# Fitting a minibinder to a helical face of TRAP

This site on TRAP, a signal transduction protein from Bacillales, poses a problem of mixed chemistry. A helix presents acidic and basic side chains among small nonpolar ones, with a loop and several strands alongside, so a binder has both charge and shape to match. Every structure and outcome described here comes from computation, not from an assay.

Target sequence: MFIMHRKMTVKEGFADQMVEQFNKPGIIEEQEGFIDIIAMTSKPRKGEETVIALVRWESEEKWKQWEKSDAHIAGHKAKRGQAKPDHIIDQKVTFYTVQAVKEARN

Starting binder: QSPFSPENIAKLLRSAAYFYGGDYEKVMSNPETLRRLQELDRRHDAGEISDEEYLRLFKELIDLAIAIMKARQ

The starting design is the first lead, and each mutant is made from and compared with the current lead. Mutated residues always belong to the binder, and the residues they contact belong to the target.

## The basic patch and the target loop

The first mutant combines D41E and F58I. Asp41, in binder helix 3, lies against Lys77 and forms a salt bridge with Arg80, while Phe58, in helix 4, rests on Ile73. The pair is predicted to reduce affinity greatly. No reliable binding arrangement emerges, and either the longer acid or the smaller hydrophobe could be responsible.

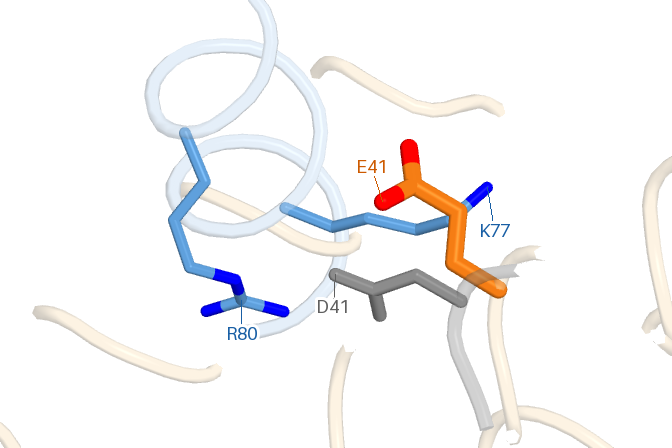
D41E overlaid on the lead's pose near target Lys77 and Arg80, with the old side chain gray, the new one orange and target residues blue. In every panel, a dashed line is a polar contact in that particular model; the text goes by what most predictions agree on, which may be fewer bonds.

D41R alone reverses the charge facing Lys77 and Arg80. In this binder, it sharply reduces predicted binding. The model cannot place the mutant with confidence, plausibly because a salt bridge gives way to repulsion.

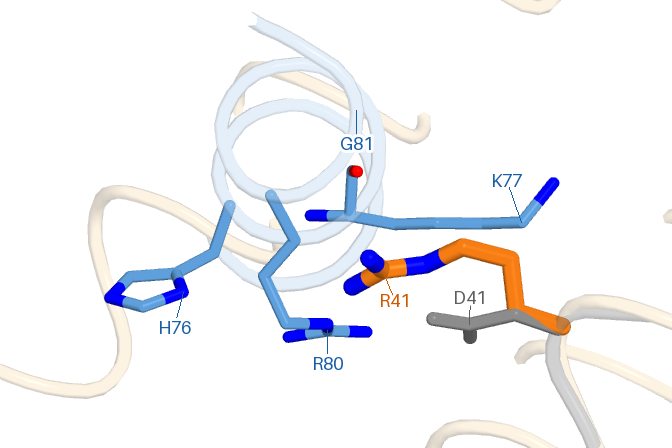
D41R overlaid on the lead's pose, with target His76, Lys77 and Arg80.

Y20L with D41N neutralizes the same acid and replaces a loop tyrosine that contacts His72 and His76. Predicted binding deteriorates severely. The pose is again uncertain. Losing the charge may suffice, but the missing ring is an equally available explanation.

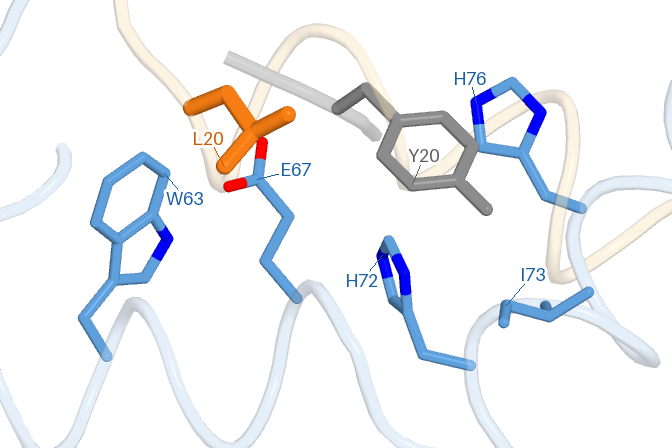
Y20L overlaid on the lead's pose, with target Glu67, His72 and His76.

N8M and R14Y both alter helix 1, where Asn8 grazes Ile27, and Arg14 lies along Lys24 and hydrogen-bonds to the Pro25 backbone. The computed verdict is a large loss. Met8 settles on Ile27 and Tyr14 still meets Lys24, but the hydrogen bond disappears, perhaps outweighing the added packing.

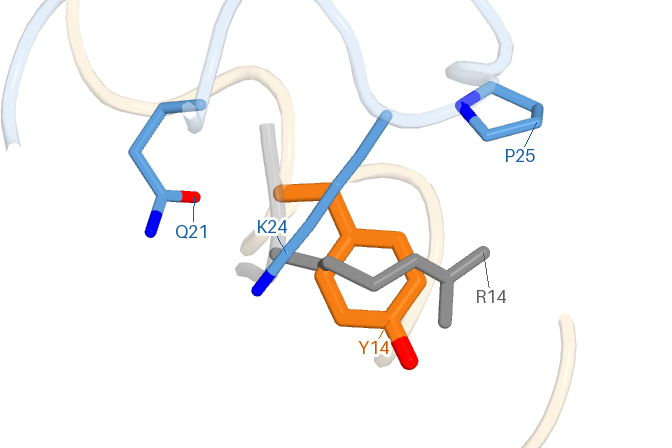
R14Y with target Gln21, Lys24 and Pro25.

## The binder loop and its flanking helices

Y18F removes the hydroxyl from a loop residue that only brushes Met4, Arg6 and Val55 on the target strands. It appears to leave the modelled binder better at binding. Phe18 sits instead against Trp66, His72, Gly75 and His76, with a backbone hydrogen bond to Lys79. This site probably accepts the ring more readily without a polar tip. The mutant becomes the current lead.

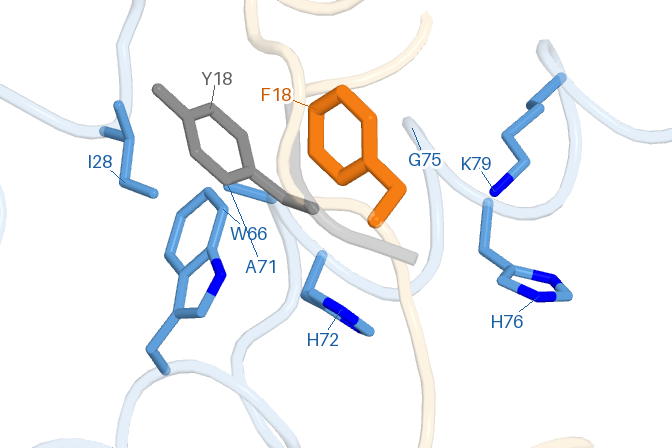
Y18F with target Trp66, His72, Gly75, His76 and Lys79.

Next come F19I and K59R. Phe19 covers Met4, Arg6, Gln91 and Val93, and its backbone hydrogen-bonds to His72. Lys59, in helix 4, pairs with Asp70 and leans on Ile73. With both mutations, predicted binding persists about unchanged. Ile19 moves to Ile28 and binder Phe18 trades target Trp66 for Met8 and Met18, suggesting an adaptable loop, while Arg59 keeps the salt bridge. Neither mutation is retained.

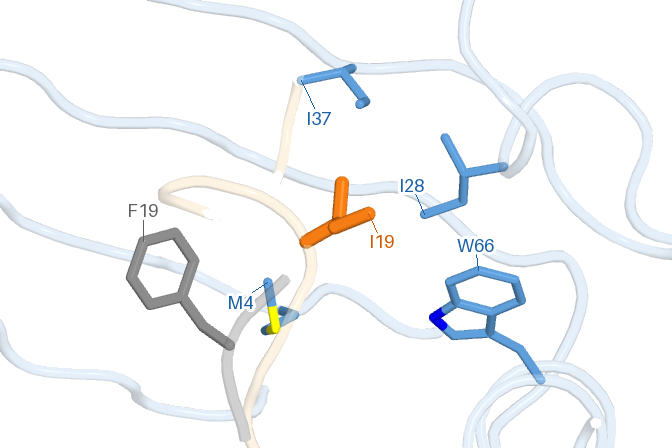
F19I, with the old binder overlaid on the new pose, near target Met4, Ile28 and Trp66.

L12Q and A16L change Leu12, which nestles among Ile27, Ala71, Ala74 and Gly75, and Ala16, whose backbone hydrogen-bonds to Arg6. The variant is expected to lower affinity substantially. It yields no dependable pose. A polar amide on a nonpolar patch, or crowding in the loop, could explain this.

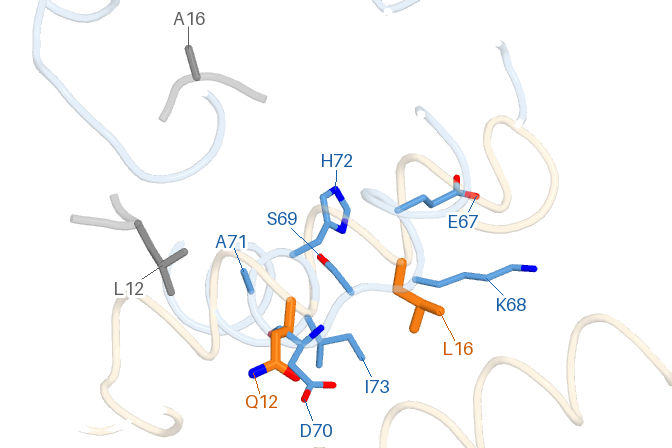
L12Q and A16L overlaid on the lead's pose, with target Asp70, Ala71, His72 and Ile73.

K59R now appears alone, replacing the lysine at Asp70 and Ile73. It does not appreciably alter predicted binding. Arginine preserves both contacts and adds a hydrogen bond to the Lys68 backbone, so either cation seems adequate. The lead keeps lysine.

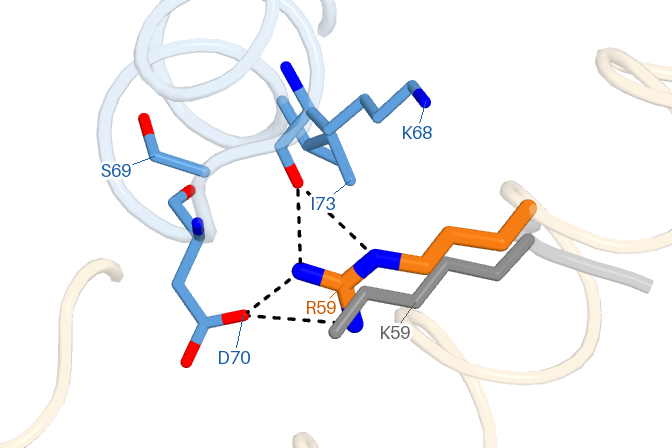
K59R with target Lys68, Asp70 and Ile73.

A16G with F19I trims the residue bonded to Arg6 and the ring covering the strands. Predicted binding holds steady. Gly16 loses its hydrogen bond, while Ile19 retains Met4, Val93 and the bond to His72. Binder Leu13 gains target Lys79, which may compensate. The lead is unchanged.

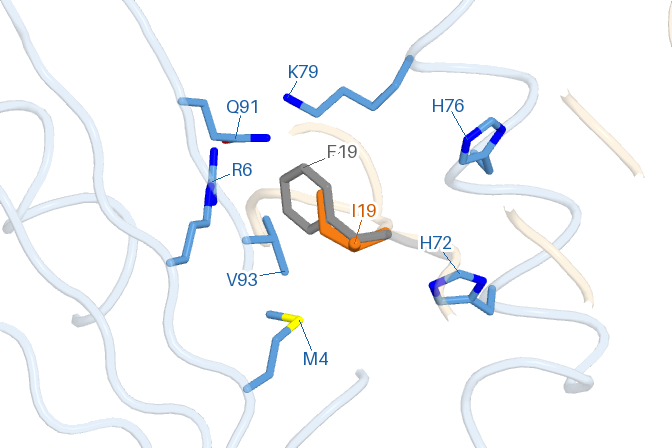
F19I with target Met4, Arg6, His72 and Val93.

Y20R and M28Y replace Tyr20, now against Glu67, His72 and His76, and Met28 of helix 2, which only skims His76 and Arg80. The computed result is a heavy loss. Tyr28 hydrogen-bonds to both its neighbours, but Arg20 leaves the tyrosine's site and merely grazes Arg6 and Val93. That vacancy is a likely cost, although the mutations are not separated.

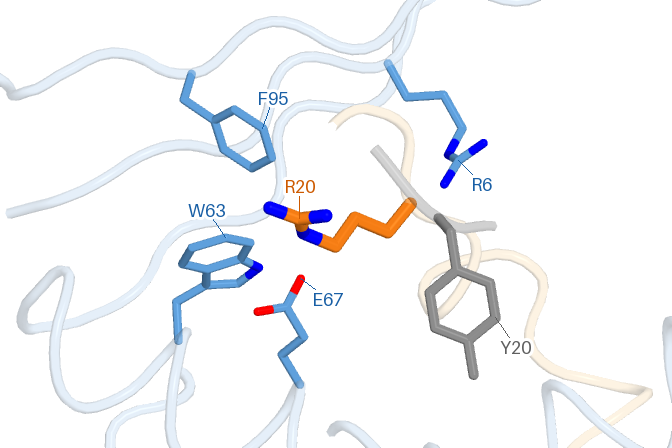
Y20R, with the old binder overlaid on the new pose, near target Arg6, Trp63 and Glu67.

A16G returns with F18T, altering the residue bonded to Arg6 and the ring against Trp66, His72, Gly75 and His76. The modelled binder appears better at binding. Gly16 keeps its hydrogen bond, Thr18 retains all the ring's partners except Trp66, and binder Leu13 reaches target Lys79. Smaller residues may let the loop seat more comfortably, though neither earns the credit alone. Both enter the current lead.

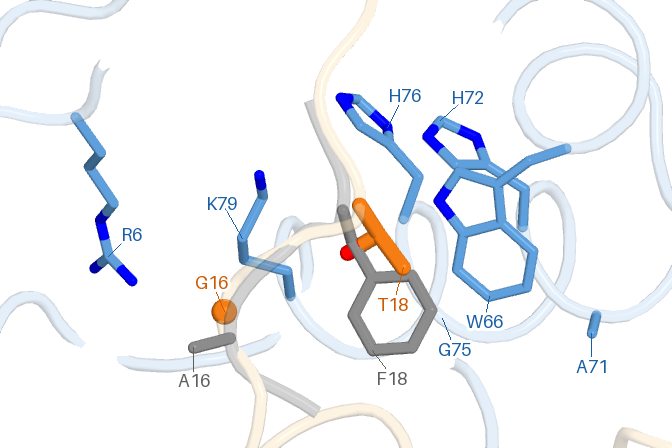
F18T and A16G with target Arg6, Trp66, His72, His76 and Lys79.

## Along the target helix

Y54F alters a helix 4 tyrosine that lies on Lys77 and hydrogen-bonds to Arg80. When it is applied, binding is predicted to weaken. The ring stays on Lys77, but the hydrogen bond is gone and binder Thr18 loses target His76. This hydroxyl probably helps hold the basic patch.

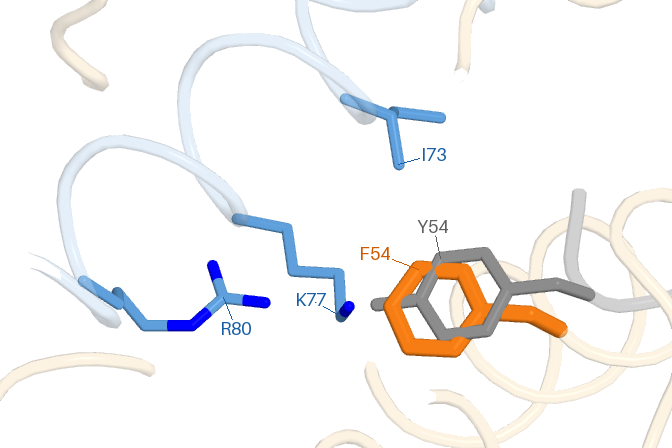
Y54F with target Ile73, Lys77 and Arg80.

K59Y puts an aromatic residue in place of the lysine at Asp70 and Ile73. It is predicted to be a strongly affinity-reducing change. Tyr59 still meets Ile73 and hydrogen-bonds to Asp70 and the Lys68 backbone, but neutral bonds apparently cannot replace the ion pair.

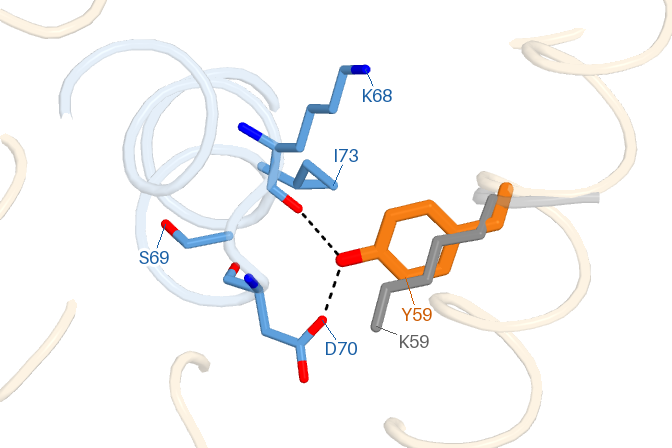
K59Y with target Lys68, Asp70 and Ile73.

F4M replaces a ring near the binder's N-terminus that rests on Ala74. It markedly reduces predicted binding. Met4 still touches Ala74, although binder Pro3 loses that residue and binder Thr18 loses target His76. A rigid ring may brace this end better, but the contacts do not fully explain so large an effect.

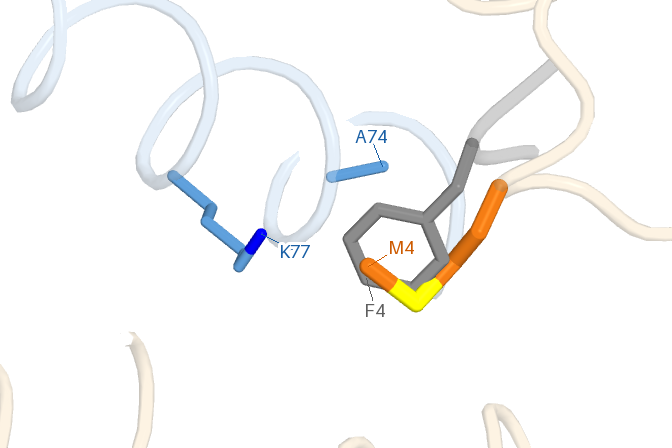
F4M with target Ala74 and Lys77.

K11L and F19L replace Lys11, which lies along Gly26 and Ile27, and the ring covering the strands. Predicted binding deteriorates sharply. Leu11 keeps only Ile27, and Leu19 abandons the strands for Lys79 as the loop loses backbone bonds to Trp66 and His72. This rearrangement may be the cost, but mutants with isoleucine at 19 hold steady, so losing the ring alone is a doubtful explanation.

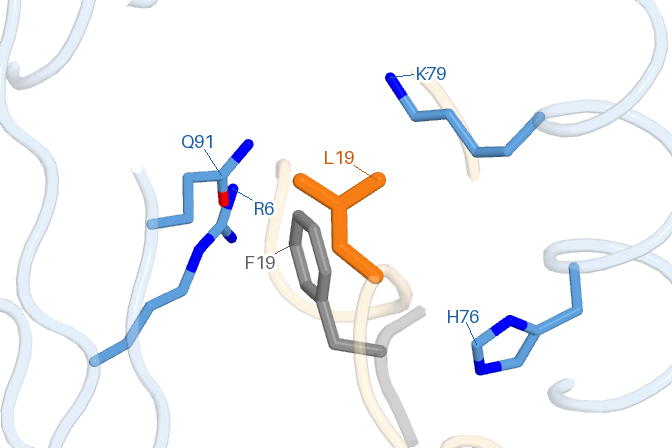
F19L, with the old binder overlaid on the new pose, near target Arg6, Lys79 and Gln91.

L12K and L37G remove the leucine on the Ile27 and Ala74 patch and a helix 3 leucine against Arg80. The computed verdict is a major loss. Lys12 shifts toward Trp66 and hydrogen-bonds to His72, Gly37 makes no stable contact, and binder Leu13 loses target Ala78 and Gln82. Both a charge on the nonpolar patch and a glycine within a helix are plausible liabilities.

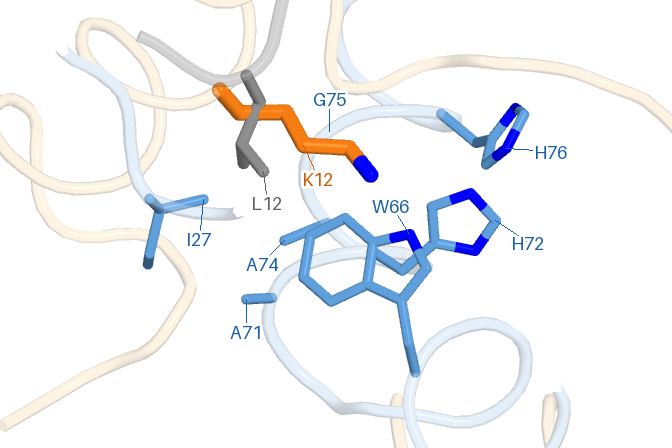
L12K with target Ile27, Trp66, His72 and Gly75.

N8M with K59I changes the asparagine grazing Ile27 and the lysine paired with Asp70. The modelled binder appears far worse at binding. Met8 remains peripheral, and Ile59 keeps Ile73 without the salt bridge. The lost charge fits the other results at 59, although N8M may contribute.

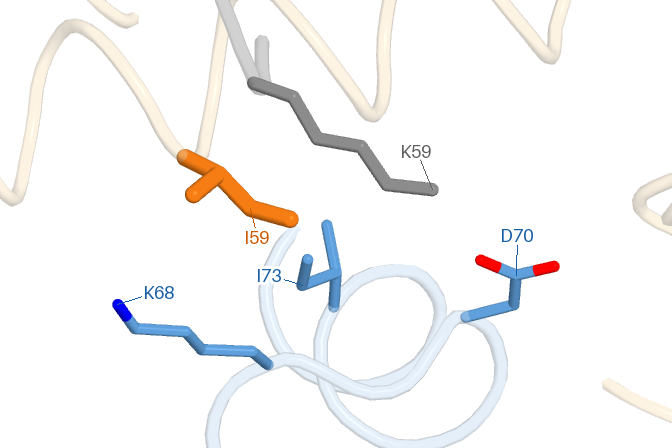
K59I with target Lys68, Asp70 and Ile73.

## What the target wants

The best design carries A16G and Y18T, the latter reached through phenylalanine. It is predicted to bind far better than the start, with a confidently modelled interface.

Final binder: QSPFSPENIAKLLRSGATFYGGDYEKVMSNPETLRRLQELDRRHDAGEISDEEYLRLFKELIDLAIAIMKARQ

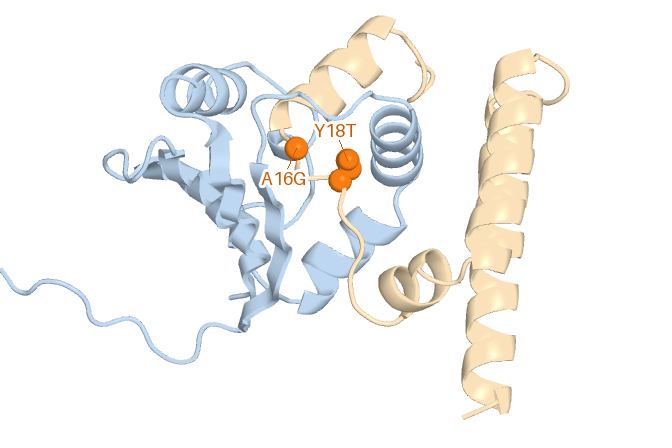
The final complex, with the target pale blue, the binder pale orange and side chains differing from the start as orange spheres.

The predictions favor complementary charges along the target helix: binder Asp41 facing target Lys77 and Arg80, supported by the hydroxyl of binder Tyr54, and lysine or arginine at binder position 59 facing target Asp70. They favor phenylalanine over methionine at binder position 4, against target Ala74. In the binder loop, they favor compact Gly16 and Thr18 together, with backbone hydrogen bonds to the target, while position 19 tolerates phenylalanine or isoleucine.

Evidence from paired mutations, which is less direct, favors keeping binder Leu12 on the nonpolar patch, Arg14 at the target loop and Tyr20 against the target histidines. The changes to avoid, on these predictions, are a cation at 41, an uncharged residue at 59, loss of the hydroxyl at 54 and, more tentatively, a polar side chain at 12.